Minibinder variants against a DUF2299 domain-containing protein

The starting design is a 64-residue minibinder that lays its first helix across the target, with a little support from a loop and its second helix. The target is a DUF2299 domain-containing protein from Methanomassiliicoccales, possibly just one domain of it. All structures and outcomes here are computed by a model, not measured.

Target sequence: MDEIVLKVAKRRMREIKTELPHPDIATHFSEGADGIGRIDLFFQGDLIGREFVETATSWKDKGRMDEYRRVLQQKLRLVVMAPRTDAMKVRMMMLELNNWWLFYYMVYGYDSQGRLVRVLRPIPPEKKQSYIT

Starting design: SLEEEIREISRQIIILESILRAMIKDLEEDPGDPEIARYIAEVGEQILRLKDELSRVKKELEAQ

Computed backbone of the complex, before any changes:
Amino acid sequence: MDEIVLKVAKRRMREIKTELPHPDIATHFSEGADGIGRIDLFFQGDLIGREFVETATSWKDKGRMDEYRRVLQQKLRLVVMAPRTDAMKVRMMMLELNNWWLFYYMVYGYDSQGRLVRVLRPIPPEKKQSYIT
Amino acid sequence: SLEEEIREISRQIIILESILRAMIKDLEEDPGDPEIARYIAEVGEQILRLKDELSRVKKELEAQ
């Protein structure tokens, strides 16, 4: 696994504790295909979110959008982290995922020190129905 | 089962509350944006509906 990917993942897991301080929320980090970092979020043992630390090259694979779509179809919280110089391109690619029932995603850029900057706010489709049903 | 419904509704509430917190932060950085304010209201209404449904399912489980 690339050292920067692990560094970003460790920082992100600390930030999750601040964002979601509930004592029953737990995180689990694993290495995915092609060195992609994955953070699974659980509430009382149930999966509630999935976060990816993409490498400089991994986000370019067409299969990444399919994987993000599968996470959103399960109505899970999705976070995608990519190198800061590529994060806007990733955000633009992810616009095809914008949907009233798939809006649960955020995009961050990471720098060489693993610092995270939010690049894409959740943008709900205005003309869609309930996000739950 | 009713217990599975309770778990699923509770899970959805936790997810939506986390998204609401992120949107509130976005509004603090751009407080005049009507899109963020409207979406916050819509997500908040969804959370309230889920909490009402959770209450109803819990009462149904207690009635078994």
């Amino acid at each position: 696994m690339d050292e920067i990917v692990l560094k970003v993942a460790k920082r992100r897991m600390r930030e999750i504790k601040t964002e979601l301080p509930h004592p029953d929320i737990a995180t689990h980090f694993s290495e995915g295909a092609d060195g992609i970092g994955r953070i699974d979020l659980f509430f009382q043992g149930d999966l509630i979110g999935r976060e990816f630390v993409e490498t400089a090259t991994s986000w370019k694979d067409k299969g990444r959008m399919d994987e993000y779509r599968r996470v959103l179809q399960q109505k899970l919280r999705l976070v995608v982290m990519a190198p800061r110089t590529d994060a806007m391109k990733v955000r633009m690619m992810m616009l095809e995922l914008n949907n009233w029932w798939l809006f649960y995603y955020m995009v961050y850029g990471y720098d060489s020190q693993g610092r995270l900057v939010r690049v894409l706010r959740p943008i709900p489709p205005e003309k869609k129905q309930s996000y739950i049903t | 089962s009713l217990e599975e419904e309770i778990r699923e509704i509770s899970r959805q509430i936790i997810i939506l509350e986390s998204i609401l917190r992120a949107m509130i932060k976005d509004l603090e950085e751009d407080p005049g944006d009507p899109e963020i304010a409207r979406y916050i209201a819509e997500v908040g209404e969804q959370i309230l509906r889920l909490k009402d449904e959770l209450s109803r399912v819990k009462k149904e489980l207690e009635a078994q």

Along the first helix, binder I14, I15, L16, I19 and A22 cover a largely nonpolar surface that includes target F43, I48, F103, Y104 and M106. Binder R7, D26 and D33 form salt bridges with target D46, R118 and R121, respectively. Each design below is made from, and compared with, the best so far, called the incumbent.

1. What is the verdict on Y39E: tighter, looser or the same binding? About the same, the model predicts. Binder Y39, on the second helix, rests against target F103, while the glutamate cannot be placed reliably. The ring seems to add little here, and the starting design remains the incumbent.

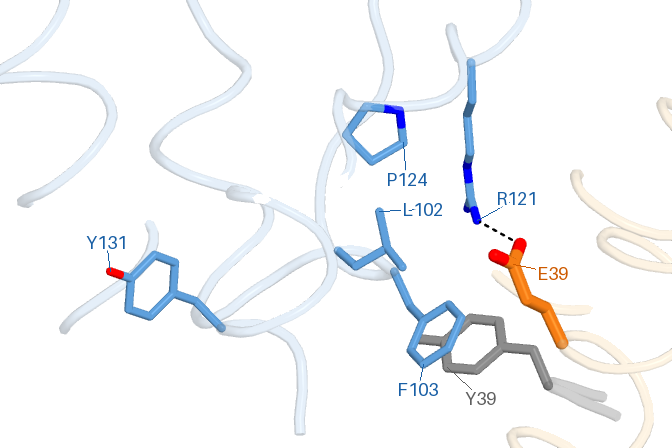
Y39E is shown near target F103, R121, P124 and Y131, with the old side chain gray, the new one orange and target residues blue. Throughout, dashed lines are the polar contacts of just the one model drawn; a bond that most other predictions lack is treated as absent in the text.

2. How does Y39S change binding? It leaves predicted binding much as it is. The small, polar serine has no well-defined placement where the tyrosine meets target F103, again suggesting that this aromatic contact is dispensable. The mutation is not kept.

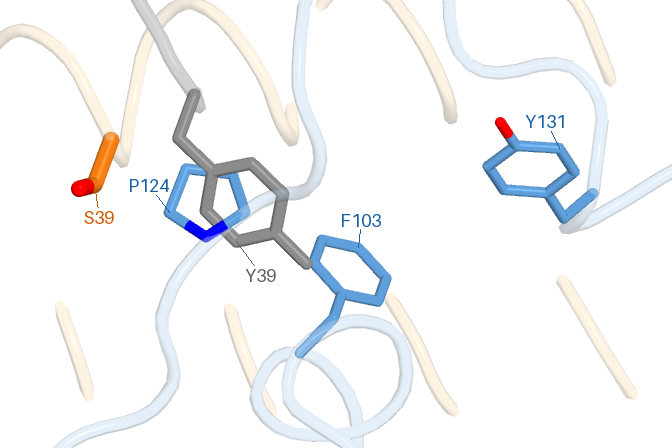
Y39S is shown with target F103, P124 and Y131.

3. Would the binder bind better or worse after A22I? Far better, by prediction. On the first helix, alanine reaches only target M106, whereas isoleucine also meets target E19 and P122, probably filling spare room with its branched side chain. The binder shifts too: its Q12 gains a hydrogen bond to target Y104, its L16 reaches target F103, and its I19 leaves target Y104 to take over packing against target R77 from binder I15 and S18. This design becomes the incumbent.

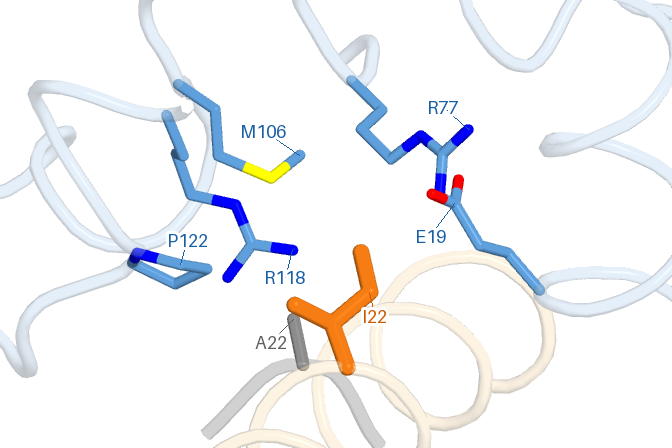
A22I is shown with target E19, R77, M106, R118 and P122.

4. Is binding tighter, looser or the same with D26Y? Far looser in the prediction. Binder D26, on the first helix, pairs with R118 on a target strand, and the tyrosine has no dependable modelled position. A bulky, neutral ring appears to be a poor substitute for a short acid, so D26 stays.

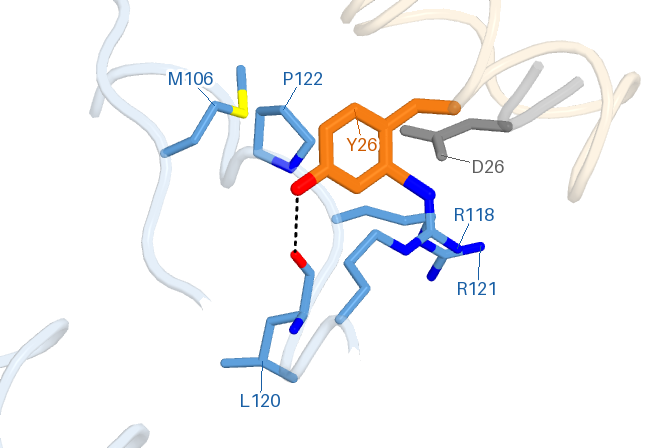
D26Y is shown with target M106, R118, R121 and P122.

5. Briefly, what does I22Q do to binding? It sharply erodes predicted binding. Glutamine keeps the contact with target M106 but loses target E19 and P122. The binder shifts, so that its M23 and D26 engage target Y104 in place of its Q12 and I15, and its R11 leaves target I48. A polar amide probably suits this site less well than a branched hydrocarbon, and I22 is retained.

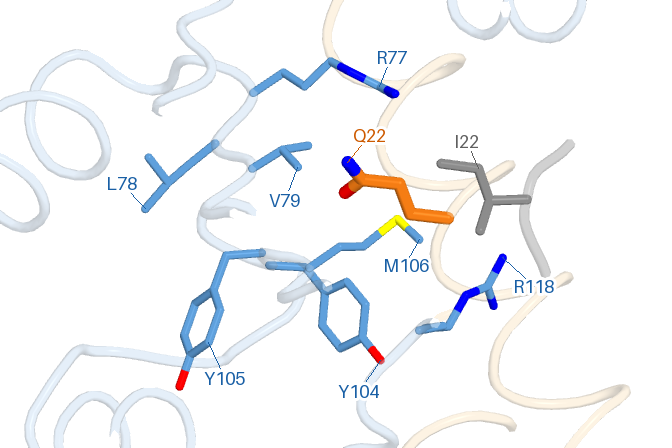
I22Q is shown with target R77, Y104, M106 and R118.

6. Would binding be better or worse after D33S? Neither, it is expected to be similar. The binder's loop loses a salt bridge to target R121, and serine finds no lasting partner, while binder M23 gains contact with target P124. The bridge may be worth little, or the new packing may offset its loss. The incumbent stands.

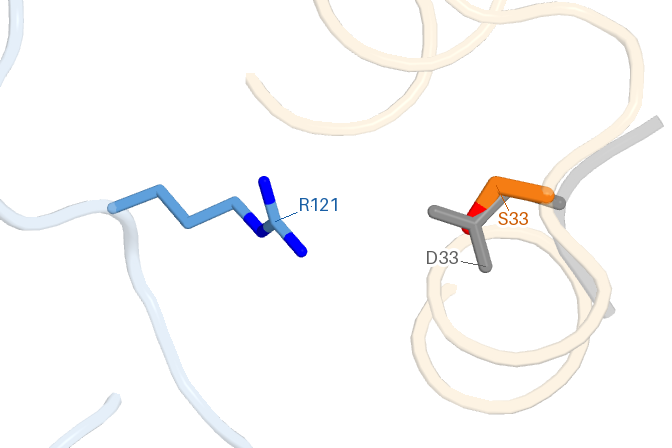
D33S is shown with target R121.

7. What is the verdict on D26E: tighter, looser or unchanged? Far looser, the model predicts. Glutamate keeps the salt bridge to target R118 and even adds one to target R121, but binder I22 loses target P122 and binder Y39 loses target I123. With the charge unchanged, the likely cause is the extra methylene disturbing nearby packing. The incumbent keeps its aspartate.

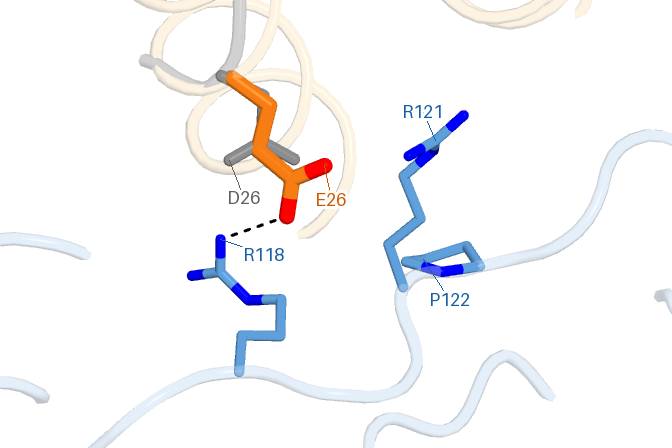
D26E is shown with target R118, R121 and P122.

8. How, in short, does Y39W affect binding? It weakens predicted binding. In the incumbent, binder Y39 lies against target I123 and P124, and tryptophan touches the same pair. However, binder I19 loses target R77 and binder I22 loses target P122, so the larger ring may unsettle the first helix. The mutation is dropped.

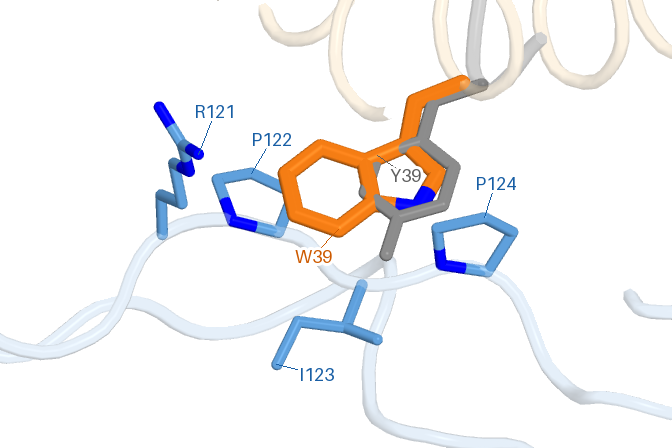
Y39W is shown with target R121, P122, I123 and P124.

9. Would the binder hold better or worse with D26F? Far worse, by prediction. Phenylalanine cannot replace the salt bridge to target R118, and its placement is uncertain. The site appears to disfavor a ring with or without tyrosine's hydroxyl, and the incumbent is unchanged.

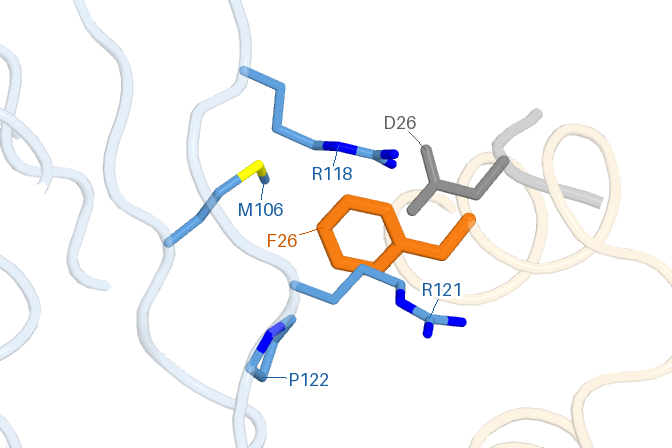
D26F is shown with target M106, R118, R121 and P122.

10. Does D26W make binding tighter, looser or no different? Far looser, as computed. The charge pairing with target R118 is gone, and the model settles on no clear position for tryptophan. A still larger nonpolar surface seems no compensation for the short acid, so D26 is kept.

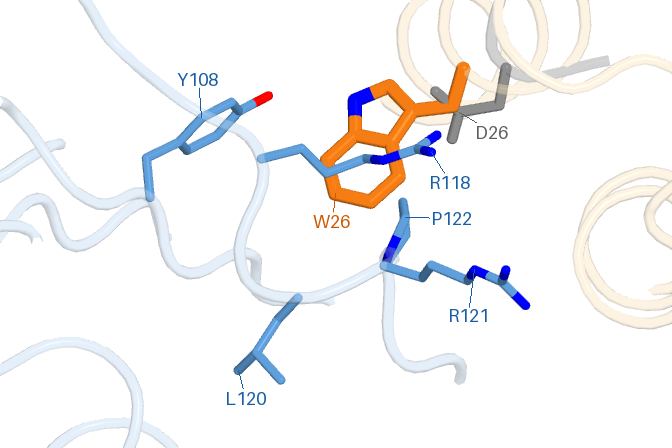
D26W is shown with target Y108, R118, R121 and P122.

11. How does Y39A change binding? It leaves predicted binding about as it is. Even alanine touches target I123 and P124, as the tyrosine does. Binder E35 gains target I123, while binder E42 loses target P124 and binder Q12 loses its hydrogen bond to target Y104. Position 39 apparently needs no ring, but the incumbent stays.

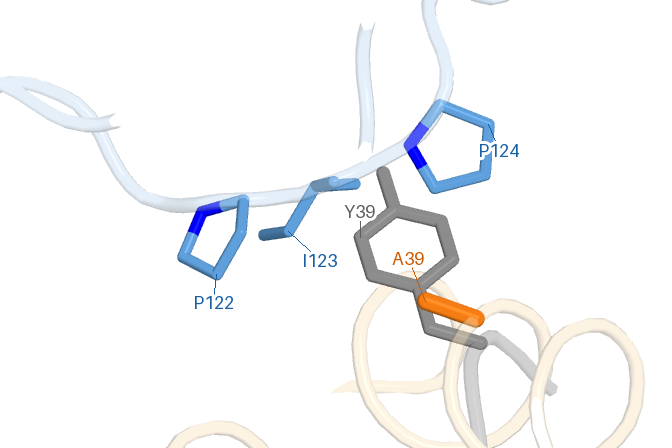
Y39A is shown with target P122, I123 and P124.

12. Would binding be better or worse after I19E? Far worse, the model predicts. Binder I19, in the middle of the first helix's binding face, sits against target R77 and P122, whereas glutamate cannot be placed with confidence. Despite the nearby arginine, the site seems to favor nonpolar packing, perhaps because burying a charge is costly. The isoleucine is retained.

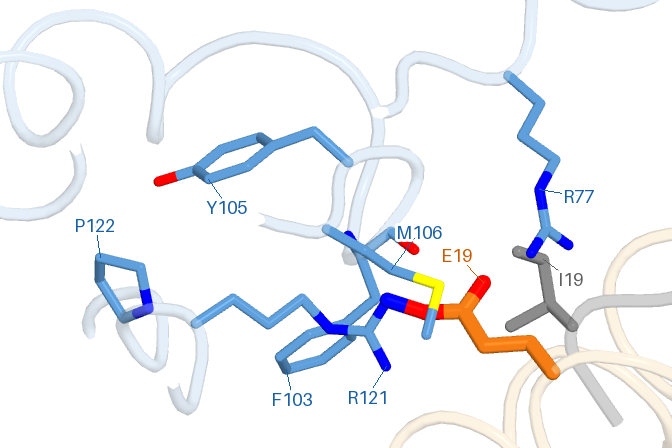
I19E is shown with target R77, F103, M106 and P122.

13. What is the verdict on R21A: tighter, looser or the same? Far looser in the prediction. Binder R21, on the first helix, hydrogen bonds to the backbone of target E19 and lies along target E19 and P21. Alanine only grazes that glutamate, although binder I19 gains target Y104. The arginine's reach and hydrogen bond probably secure this edge of the interface, and it stays.

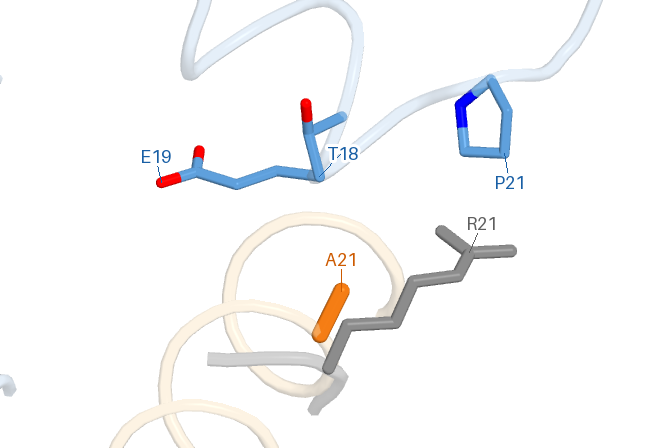
R21A is shown with target T18, E19 and P21.

14. Briefly, what does L16H do to binding? It boosts predicted binding. On the first helix, leucine touches target F103 and Y104, while histidine keeps only F103. Binder M23 gains target P124 as binder E42 loses it, and binder I19 loses target R77. A polar ring may suit this aromatic patch, but the contacts do not clearly explain the gain. This design, carrying A22I and L16H, becomes the incumbent.

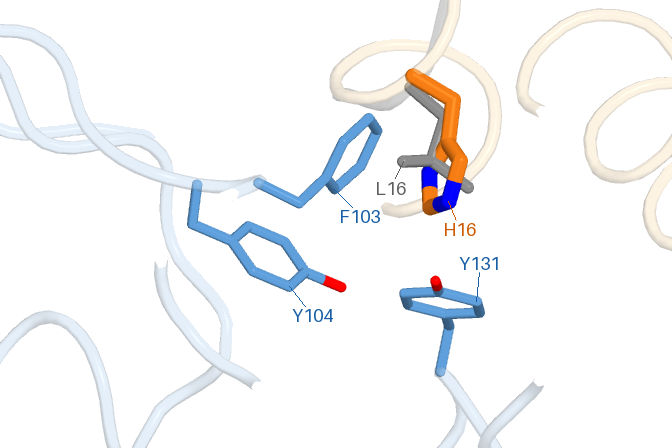
L16H is shown with target F103, Y104 and Y131.

15. Would the binder bind better or worse after R11K? Better, by prediction. Like the arginine, this first-helix lysine rests against target D46 and I48, and binder R7 now regains the salt bridge to target D46 seen in the starting design. The slimmer positive side chain may leave room for that pairing. R11K joins the earlier two mutations in the new incumbent.

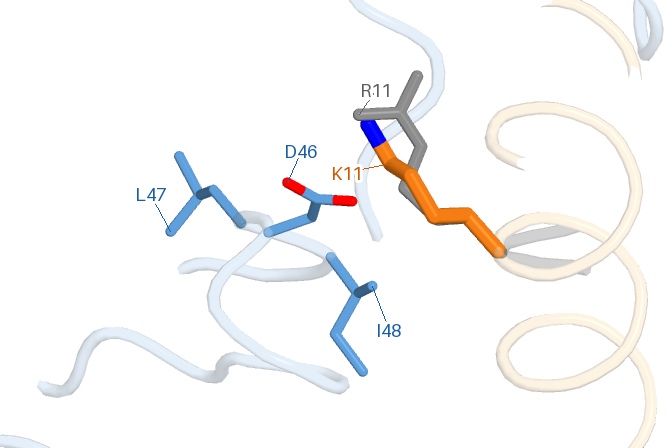
R11K is shown with target D46, L47 and I48.

16. Is binding tighter, looser or the same with V43Y? Looser, as modelled. Binder V43, on the second helix, touches target Y104, while tyrosine meets target F103 and P124 instead. Binder M23 moves from target P124 to R121, binder I22 loses target P122, and binder D33 loses its bridge to target R121. The added bulk probably disrupts the surrounding fit, so the valine stays.

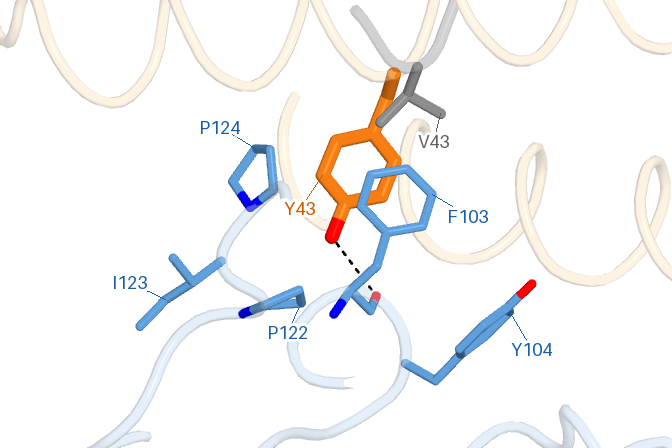
V43Y is shown with target F103, Y104, P122 and P124.

The best design overall carries R11K, L16H and A22I. It is predicted to bind far better than the starting design, and its interface is modelled with confidence.

Final design: SLEEEIREISKQIIIHESILRIMIKDLEEDPGDPEIARYIAEVGEQILRLKDELSRVKKELEAQ

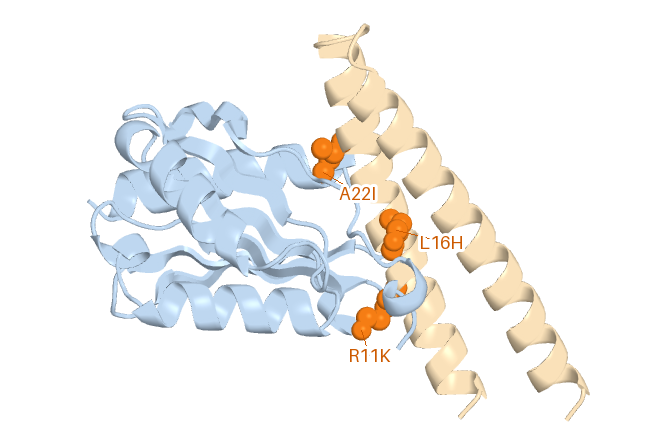
The whole final complex is shown with the target pale blue, the binder pale orange and side chains that differ from the start as orange spheres.

The predictions favor a binder whose first helix carries the interface. On that helix they favor branched, nonpolar side chains at 19 and 22, against target R77, M106 and P122, along with a long hydrogen bond donor, arginine, at 21 for the backbone of target E19 and a short acid, aspartate, at 26 for target R118. Histidine is preferred to leucine at binder position 16, where the final model has it touching target F103, Y104 and Y131. Lysine is preferred to arginine at binder position 11, beside target D46 and I48.

The binder's loop and second helix look more forgiving in places, with serine tolerated at 33 and glutamate, serine or alanine at 39. The predictions argue against glutamate at binder position 19, trimming 21 to alanine, a small or polar residue at 22, and rings or even a longer acid at 26. They also disfavor extra bulk at binder positions 39 and 43, which in both cases comes with lost contact between binder I22 and target P122.